The target was an aminoglycoside phosphotransferase (APT) family kinase protein from Actinomycetes, possibly a single domain of it. Its site consisted mainly of helices and adjoining loops. The binder was a nanobody of 114 residues, numbered sequentially along the chain.

Target sequence: MESTGDRLPHGYTNLTTSDGTTVTKRYTGPQVSERLTREAAILRAIGSVVPVPAVKHVGEDYLTMRHMPGTHGQEVLNPDTAAAVLAACGRVLARIHAVPAAVLPFERTPDMAALGRTSLVHGDFGPNNVLLDTGSREVTAVLDWEWAHLGRPVEDLAWCEWIVRMHHPDCIDALPHLHHGYGAQAPAWEQRRGAMLARIRELHDHCASETDPARIEAAHAGVTEWRRRHAITTNWRP

Starting nanobody: DVQLQESGGGLVQAGGSLRLSCAASGSIDSFTVLGWWRQAPGKEREFVARILDREIIKLADSVKGRFTISIDSAENTLALQMNRLKPEDTAVYYCFAWDGNEYWGQGTQVTVSS

Computed backbone of the complex, before any changes:
Amino acid sequence: MESTGDRLPHGYTNLTTSDGTTVTKRYTGPQVSERLTREAAILRAIGSVVPVPAVKHVGEDYLTMRHMPGTHGQEVLNPDTAAAVLAACGRVLARIHAVPAAVLPFERTPDMAALGRTSLVHGDFGPNNVLLDTGSREVTAVLDWEWAHLGRPVEDLAWCEWIVRMHHPDCIDALPHLHHGYGAQAPAWEQRRGAMLARIRELHDHCASETDPARIEAAHAGVTEWRRRHAITTNWRP
Amino acid sequence: DVQLQESGGGLVQAGGSLRLSCAASGSIDSFTVLGWWRQAPGKEREFVARILDREIIKLADSVKGRFTISIDSAENTLALQMNRLKPEDTAVYYCFAWDGNEYWGQGTQVTVSS
């Protein structure tokens, strides 16, 4: 189990179990059918170009997927490995953002297009949601697509950077390798910081909207913590 | 490489029906995503319908209850049945396929007169 001090849930608390061959993700919270169906549709559509778990079965409130080999990137992220890990994250992220909107289960509106929200974004991308091969350091799977949407590429790039700065500060000097792996110049600092702050506000508001008595104590703690992280992030420098 | 050829477009009165067909030069069963998009004059191309893994259907809200998408593996075609057509359905309709590469047909004109 994750410690409460290092990481908060990014969405609804879903139960994930594995028997070594099959991973079962059981959804909780509101709109289970819609959330589950959307995640399954994304995995099925992109599996030919992005390494993701293959969907085995879609149940009423659960999804079963192929167990993917590898080690979570956050478990192998340290100053000696950070360049390789972040470059691999960048490479797979470029593949994600190259998925054409036509294959995705999202409605595209003229307002979204005018704002440049035309790319598949993972919505929670970082070393914590990738599996790496221990030998090659290549990404073997990108996990947890529940936050995926059409957006701007900077959303995922900035969030990956945020995770490194917040949770792996000894690896900050390796961040340029993320953009090298991605194959494009890093967006300007103010764009990256603005995207970080926008995501933090979204997570804050998600917690603040909780009404279920069983989850409201944790949600209140989340509101306080995301407010604190917003203040910290606001004061960061490039 | 893969060729997609639409047919079945034309002029129809409001309230009428049309059936579009899309023939593929390769096996239609090899595509993970098959679908229809449309583009009205002066507008961006918009989603109409798709089938994921030959079984999971999504329709645009504007066409739900009126349009049906299906695959005929024996004929190697993708179909779009369009019922209760409205003038706002007037557009060029494009067949789309995805197997890790995207493929688009040349489009077929559908015109719905009032």
């Amino acid at each position: 189990m994750e410690s409460t001090g290092d990481r908060l849930p990014h969405g609804y608390t879903n139960l994930t179990t594995s028997d070594g061959t099959t991973v079962t993700k059981r959804y909780t919270g509101p709109q289970v059918s819609e959330r589950l169906t959307r995640e399954a549709a994304i995995l099925r559509a992109i599996g030919s170009v992005v390494p993701v778990p293959a969907v085995k079965h879609v149940g009423e409130d659960y999804l079963t997927m192929r167990h993917m080999p590898g080690t979570h990137g956050q478990e192998v992220l340290n100053p000696d490995t950070a360049a390789a890990v972040l470059a691999a994250c960048g490479r797979v992220l470029a593949r994600i953002h190259a998925v054409p909107a036509a294959v995705l289960p999202f409605e595209r509106t003229p307002d979204m297009a005018a704002l440049g929200r035309t790319s598949l974004v993972h919505g929670d991308f970082g070393p914590n949601n990738v599996l790496l091969d221990t030998g090659s350091r290549e990404v073997t799977a990108v996990l947890d697509w529940e936050w995926a949407h059409l957006g701007r590429p900077v959303e995922d790039l900035a969030w990956c950077e945020w995770i490194v700065r917040m949770h792996h500060p000894d690896c900050i000097d390796a961040l340029p390798h993320l953009h090298h792996g991605y194959g494009a110049q890093a967006p300007a600092w103010e764009q990256r910081r603005g995207a970080m702050l926008a995501r933090i506000r979204e997570l804050h508001d998600h917690c603040a909207s909780e009404t279920d008595p069983a989850r409201i104590e944790a949600a209140h703690a989340g509101v306080t913590e995301w407010r604190r992280r917003h203040a910290i992030t606001t004061n960061w420098r490039p | 490489d893969v060729q997609l050829q639409e047919s079945g477009g034309g002029l129809v009165q409001a309230g009428g029906s049309l059936r579009l067909s899309c023939a593929a030069s390769g096996s239609i069963d090899s595509f993970t995503v098959l679908g229809w998009w449309r583009q009205a004059p002066g507008k961006e191309r918009e989603f109409v319908a798709r089938i994921l893994d030959r079984e999971i259907i999504k329709l645009a809200d504007s066409v739900k209850g009126r349009f049906t998408i299906s695959i005929d593996s024996a004929e190697n075609t993708l179909a779009l049945q369009m019922n209760r057509l409205k003038p706002e359905d007037t557009a060029v309709y494009y067949c789309f396929a995805w197997d890790g590469n995207e493929y688009w047909g040349q489009g077929t004109q559908v015109t719905v007169s009032s």

Initially, the nanobody's CDR2 lay against target A41, R44 and A45, while CDR1, CDR3 and two framework tryptophans together covered target V49, P100, A102 and V103. Each candidate was made from and compared with the best design so far, the baseline. All structures, and all gains and losses in binding, were computational estimates rather than measurements.

## Candidate 1: L52→V

Nanobody L52, in CDR2, rested against target A41, R44 and A45. Shortening it to valine was predicted to stabilize the complex, and the mutation entered the baseline.

V52 kept A41 and R44 but gave up A45. Nanobody E55 gained a salt bridge to R44, and I56 shifted from R44 onto A40 and A41. The smaller side chain probably let the loop settle more closely against the helix.

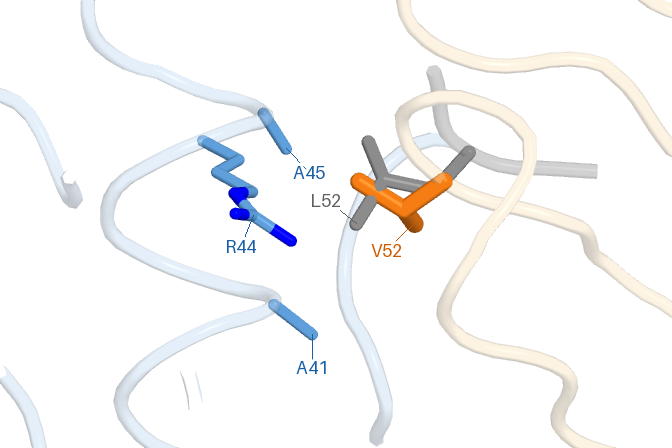
L52→V beside target A41, R44 and A45, with the old side chain gray, the new one orange and target residues blue. Dashes in these pictures mark polar contacts in a single prediction; the text counts only contacts that most of the models share.

## Candidate 2: D53→G

D53, in CDR2, lay against target R44 and formed a salt bridge with it. In a word, the prediction for glycine here was better, and G53 was carried forward.

G53 only grazed R44, and an unfavorable approach between nanobody D61 and target E107 disappeared. With E55 already pairing with R44, a second acid may have been worth less than the room and flexibility of glycine.

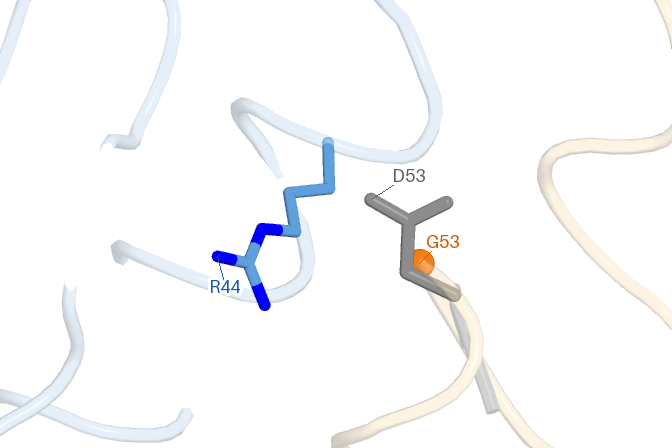
D53→G beside target R44.

## Candidate 3: G53→R

Arginine next replaced the glycine that brushed target R44. Predicted binding dropped sharply, and G53 stayed.

The complex could not be modelled with confidence, leaving no contacts to interpret. A long, positive side chain plausibly crowded and repelled R44.

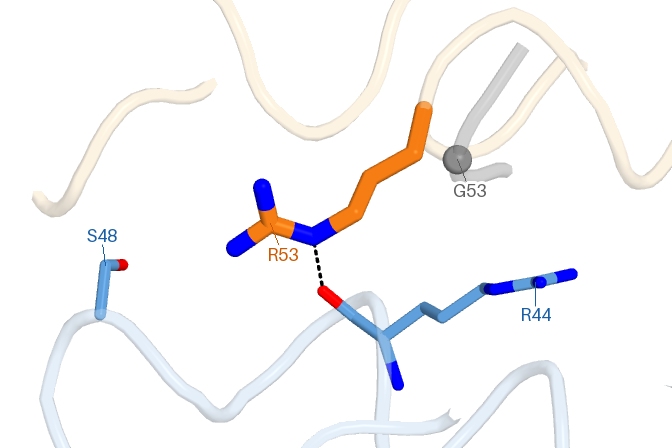
G53→R beside target R44 and S48.

## Candidate 4: R50→Q

R50, in CDR2, donated hydrogen bonds to the backbone of target A102 and L104. Glutamine was predicted to weaken binding greatly and was not kept.

Q50 merely skimmed target A102 through P105, and nanobody D61 again approached the like charge of target E107. The shorter, neutral side chain apparently could not replace arginine's hold on the backbone carbonyls.

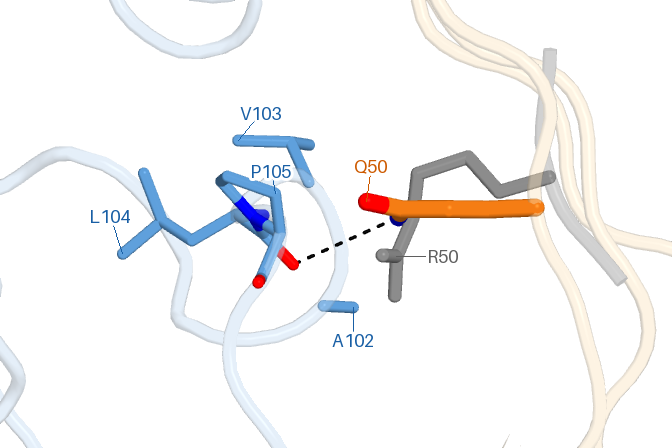
R50→Q beside target A102, V103, L104 and P105.

## Candidate 5: I56→Y

I56, in CDR2, sat against target A40 and A41. With tyrosine there, the modelled complex was strongly destabilized, so the baseline stood.

Y56 touched T37, A41 and P105 but not A40, while nanobody K58 gained a salt bridge to target E107. These additions did not compensate, suggesting that a close fit on the two alanines mattered more than reach.

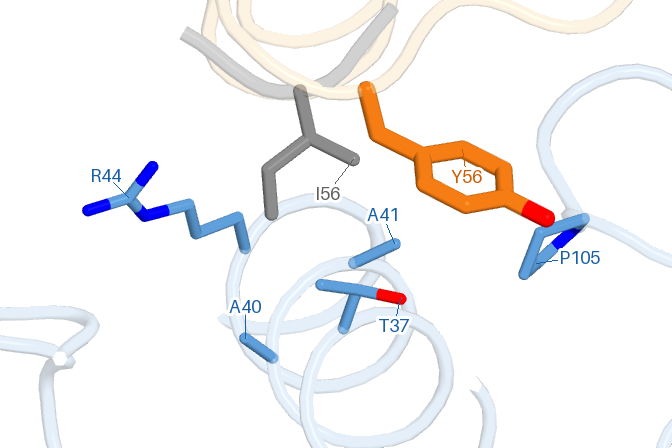
I56→Y beside target T37, A40, A41, R44 and P105.

## Candidate 6: R50→L/I56→L

Leucines replaced both R50, which bonded to the target backbone at A102 and L104, and I56, which covered A40 and A41. The computed verdict was worse, and neither was retained.

L50 made only glancing contacts, and L56 moved to T37 and P105. Nanobody T32 and V52 gained contacts with target R44 and P105, respectively, and the G53 backbone hydrogen-bonded to R44. Losing the backbone bonds or the alanine contacts could have outweighed these gains, but the two mutations could not be judged separately.

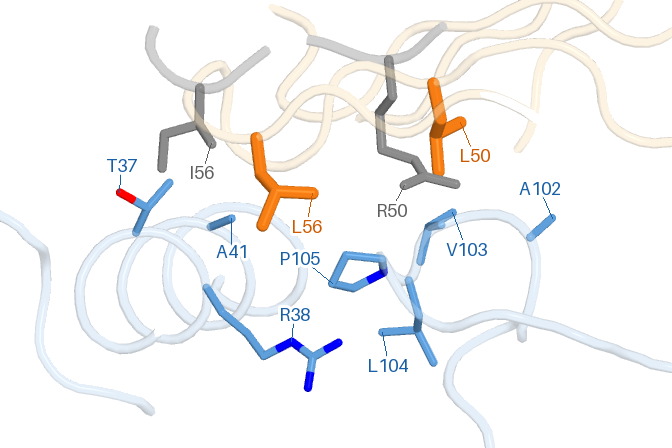
R50→L/I56→L beside target T37, R38, A41, A102, V103, L104 and P105.

## Candidate 7: F96→L

F96, in CDR3, pressed against target A102 and V103. Predicted binding rose with leucine, which joined V52 and G53 in the baseline.

L96 kept both contacts, and the backbone of nanobody G100 gained a hydrogen bond to target S48. A smaller hydrophobic residue may have covered the same patch while letting CDR3 draw closer.

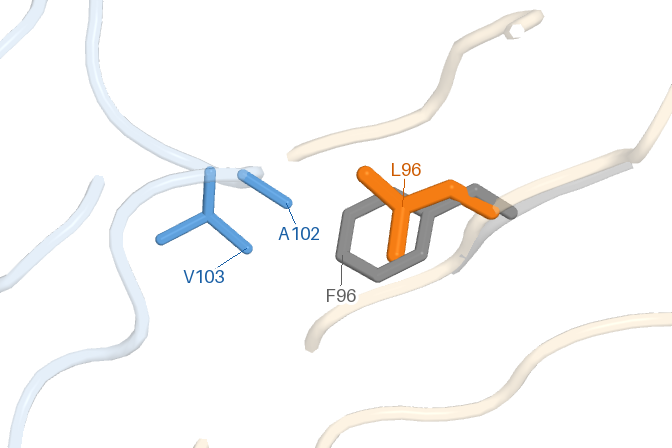
F96→L beside target A102 and V103.

## Candidate 8: I56→P

Proline replaced I56, the nanobody's contact with target A40 and A41. The calculations pointed to much weaker binding, and isoleucine remained.

P56 lost both alanines and was left brushing R44. Its short ring probably could not reach them, and it may also have constrained the loop.

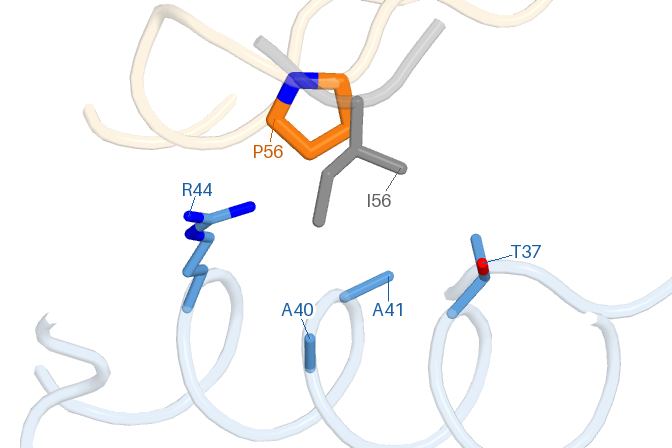
I56→P beside target T37, A40, A41 and R44.

## Candidate 9: G53→F/D99→E

G53 in CDR2 and D99 in CDR3 made only slight contact with target R44 and S48, respectively. Together, phenylalanine and glutamate were predicted to destabilize the complex severely, and both were discarded.

No reliable binding arrangement emerged. Crowding at position 53 would be consistent with the arginine result, although a contribution from D99→E could not be excluded.

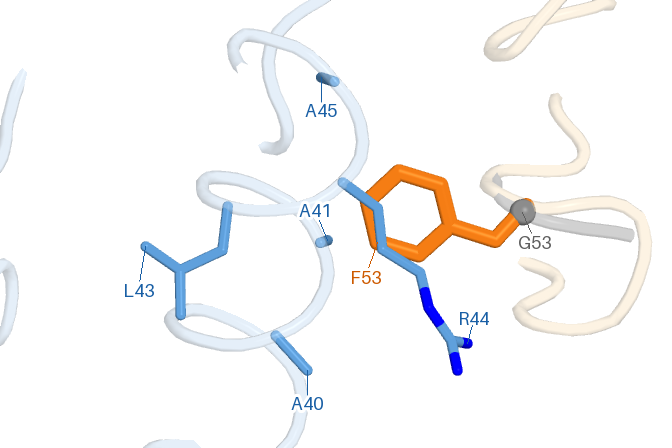
G53→F beside target A40, A41, L43, R44 and A45, with the variant laid onto the earlier design's pose.

## Candidate 10: R50→T

Threonine took the place of R50, the hydrogen-bond donor to target A102 and L104. The prediction came out worse, leaving the baseline unchanged.

T50 had no persistent contact with the target, although nanobody V52 now reached target A45. Threonine was presumably too short to bond to the backbone. The contacts did not clearly explain why it cost less than glutamine.

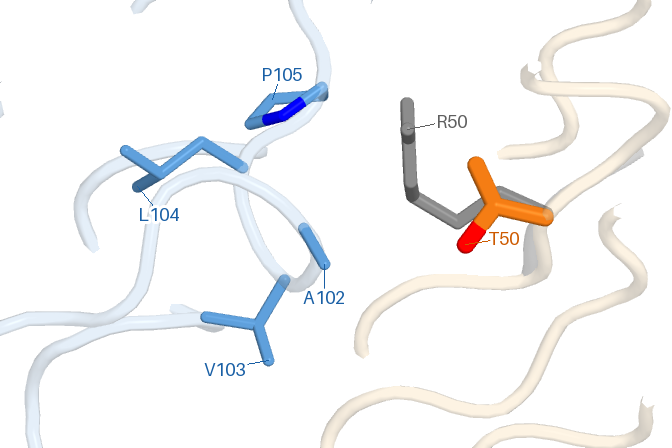
R50→T beside target A102, V103, L104 and P105.

## Candidate 11: I56→V

This mutation trimmed one carbon from I56, which lay on target A40 and A41. Expected binding fell steeply, and valine was not adopted.

V56 touched only T37. Even this conservative change lost both alanines, suggesting that the site required isoleucine's shape as well as its hydrophobicity.

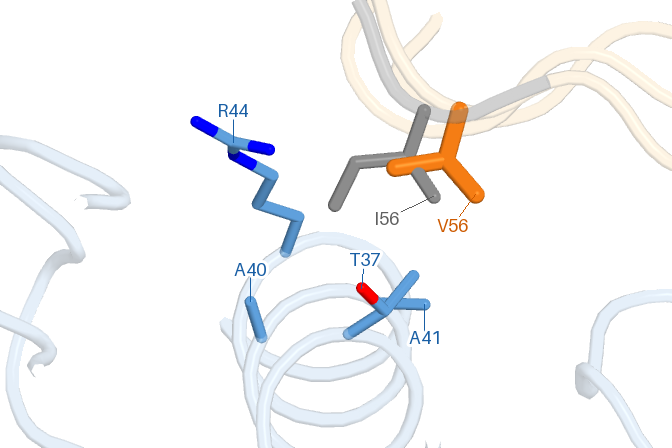
I56→V beside target T37, A40, A41 and R44.

## Candidate 12: L96→D

Aspartate replaced L96 at its contact with target A102 and V103. This was predicted to weaken binding greatly, so leucine stayed.

The nanobody adopted a different pose, in which D96 formed a salt bridge with target R201. Burying a charge against the original nonpolar patch was probably too costly.

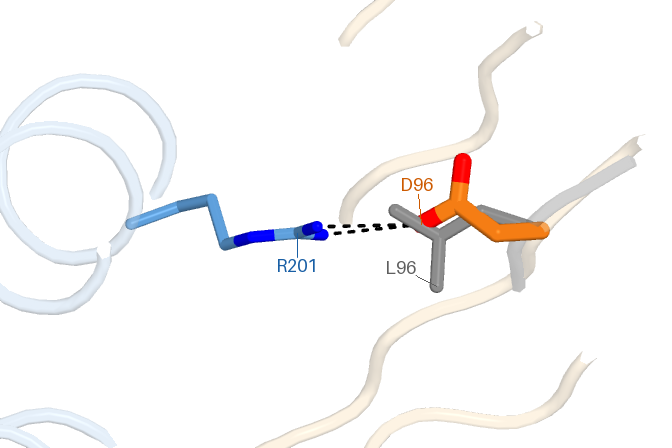
L96→D beside target R201, with the old binder laid onto the new pose.

## Candidate 13: R50→F

An aromatic ring replaced R50 and its hydrogen bonds to target A102 and L104. The complex was computed to be less stable, and R50 was retained.

F50 lay against V103, L104 and P105. Nanobody W37 gained a hydrogen bond to the target A102 backbone and a contact with R108, while L96 lost A102. The new contacts apparently did not repay the loss of arginine's bonds.

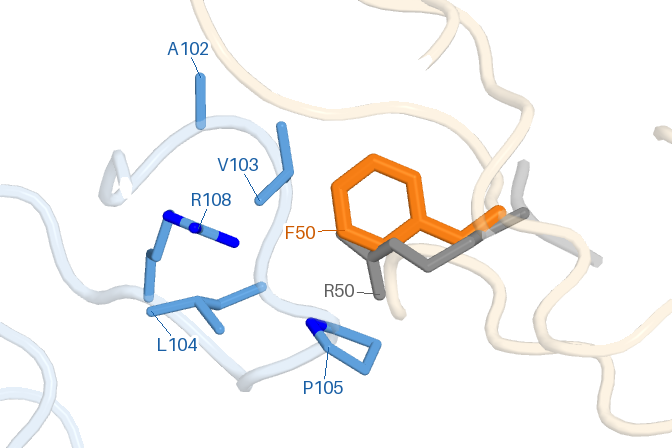
R50→F beside target A102, V103, L104, P105 and R108.

## Candidate 14: I56→Y/L96→I

This pair altered I56, on target A40 and A41, and L96, on target A102 and V103. The prediction was far worse, and the baseline held.

Y56 again touched T37, A41 and P105, I96 kept only A102, and nanobody V52 gained target A45. Tyrosine alone had caused a large loss in an earlier baseline and was the likely cause here, leaving the effect of L96→I unresolved.

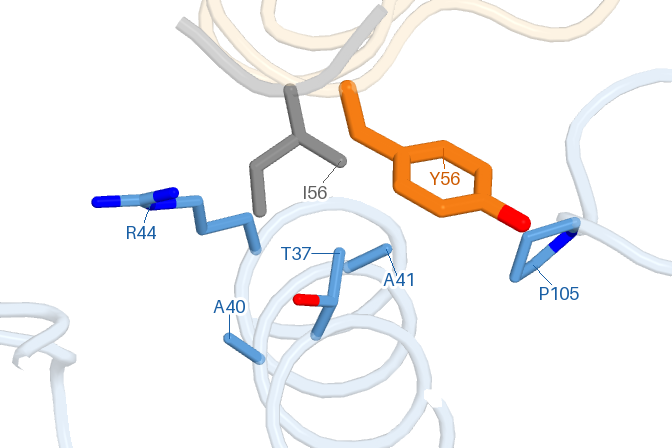
I56→Y beside target T37, A40, A41, R44 and P105.

## Candidate 15: T32→S/E55→D

T32, in CDR1, lightly touched target R44 and A45, while E55, in CDR2, formed a salt bridge with R44. With serine and aspartate in their places, predicted binding rose, and both entered the baseline.

S32 hydrogen-bonded to the R44 backbone, and D55 preserved the salt bridge. Engaging both parts of R44 may have secured the helix more firmly, but neither mutation was tested alone.

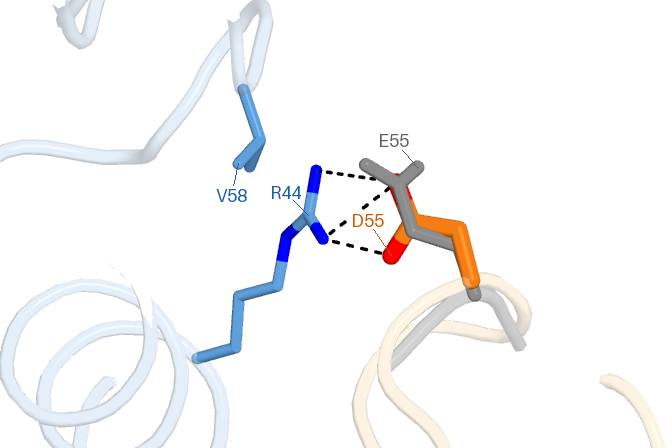
E55→D beside target R44 and V58.

## What the target wanted

Candidate 15 was the best overall, carrying T32→S/L52→V/D53→G/E55→D/F96→L. Its interface was modelled with confidence, and its predicted binding was far better than that of the starting design.

Final nanobody: DVQLQESGGGLVQAGGSLRLSCAASGSIDSFSVLGWWRQAPGKEREFVARIVGRDIIKLADSVKGRFTISIDSAENTLALQMNRLKPEDTAVYYCLAWDGNEYWGQGTQVTVSS

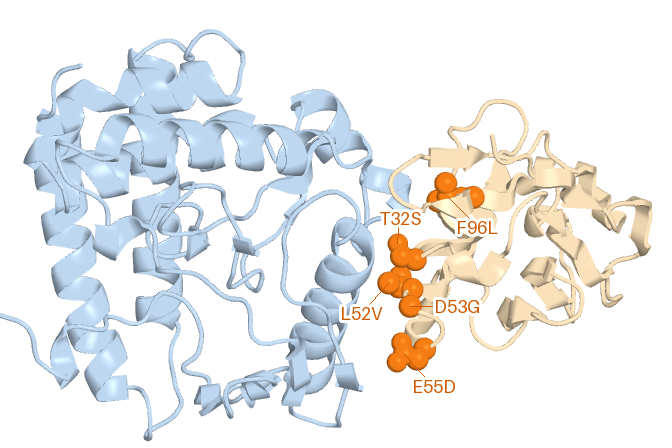
The whole final complex, with the target pale blue, the binder pale orange and side chains that differ from the start as orange spheres.

Along the target's A40 to A45 helix, the predictions favored compact nanobody residues: valine at 52, glycine at 53 and isoleucine at 56, where no replacement kept both alanine contacts. Target R44 was best served by an acid at 55 together with a small hydrogen-bonding residue at 32.

Around target A102 to L104, the predictions favored leucine at 96 and arginine at 50, whose backbone bond to L104 persisted in the final model. Nanobody V33, W37, W98, G100, E102 and W104 completed the interface but were never varied. Among them, W98 covered target V49, P100 and V103 and hydrogen-bonded to the A45 backbone.

The predictions argued against replacing R50 or I56, putting a large or positive side chain at 53, or placing an acid at 96. They generally favored close fit and backbone hydrogen bonds over added bulk.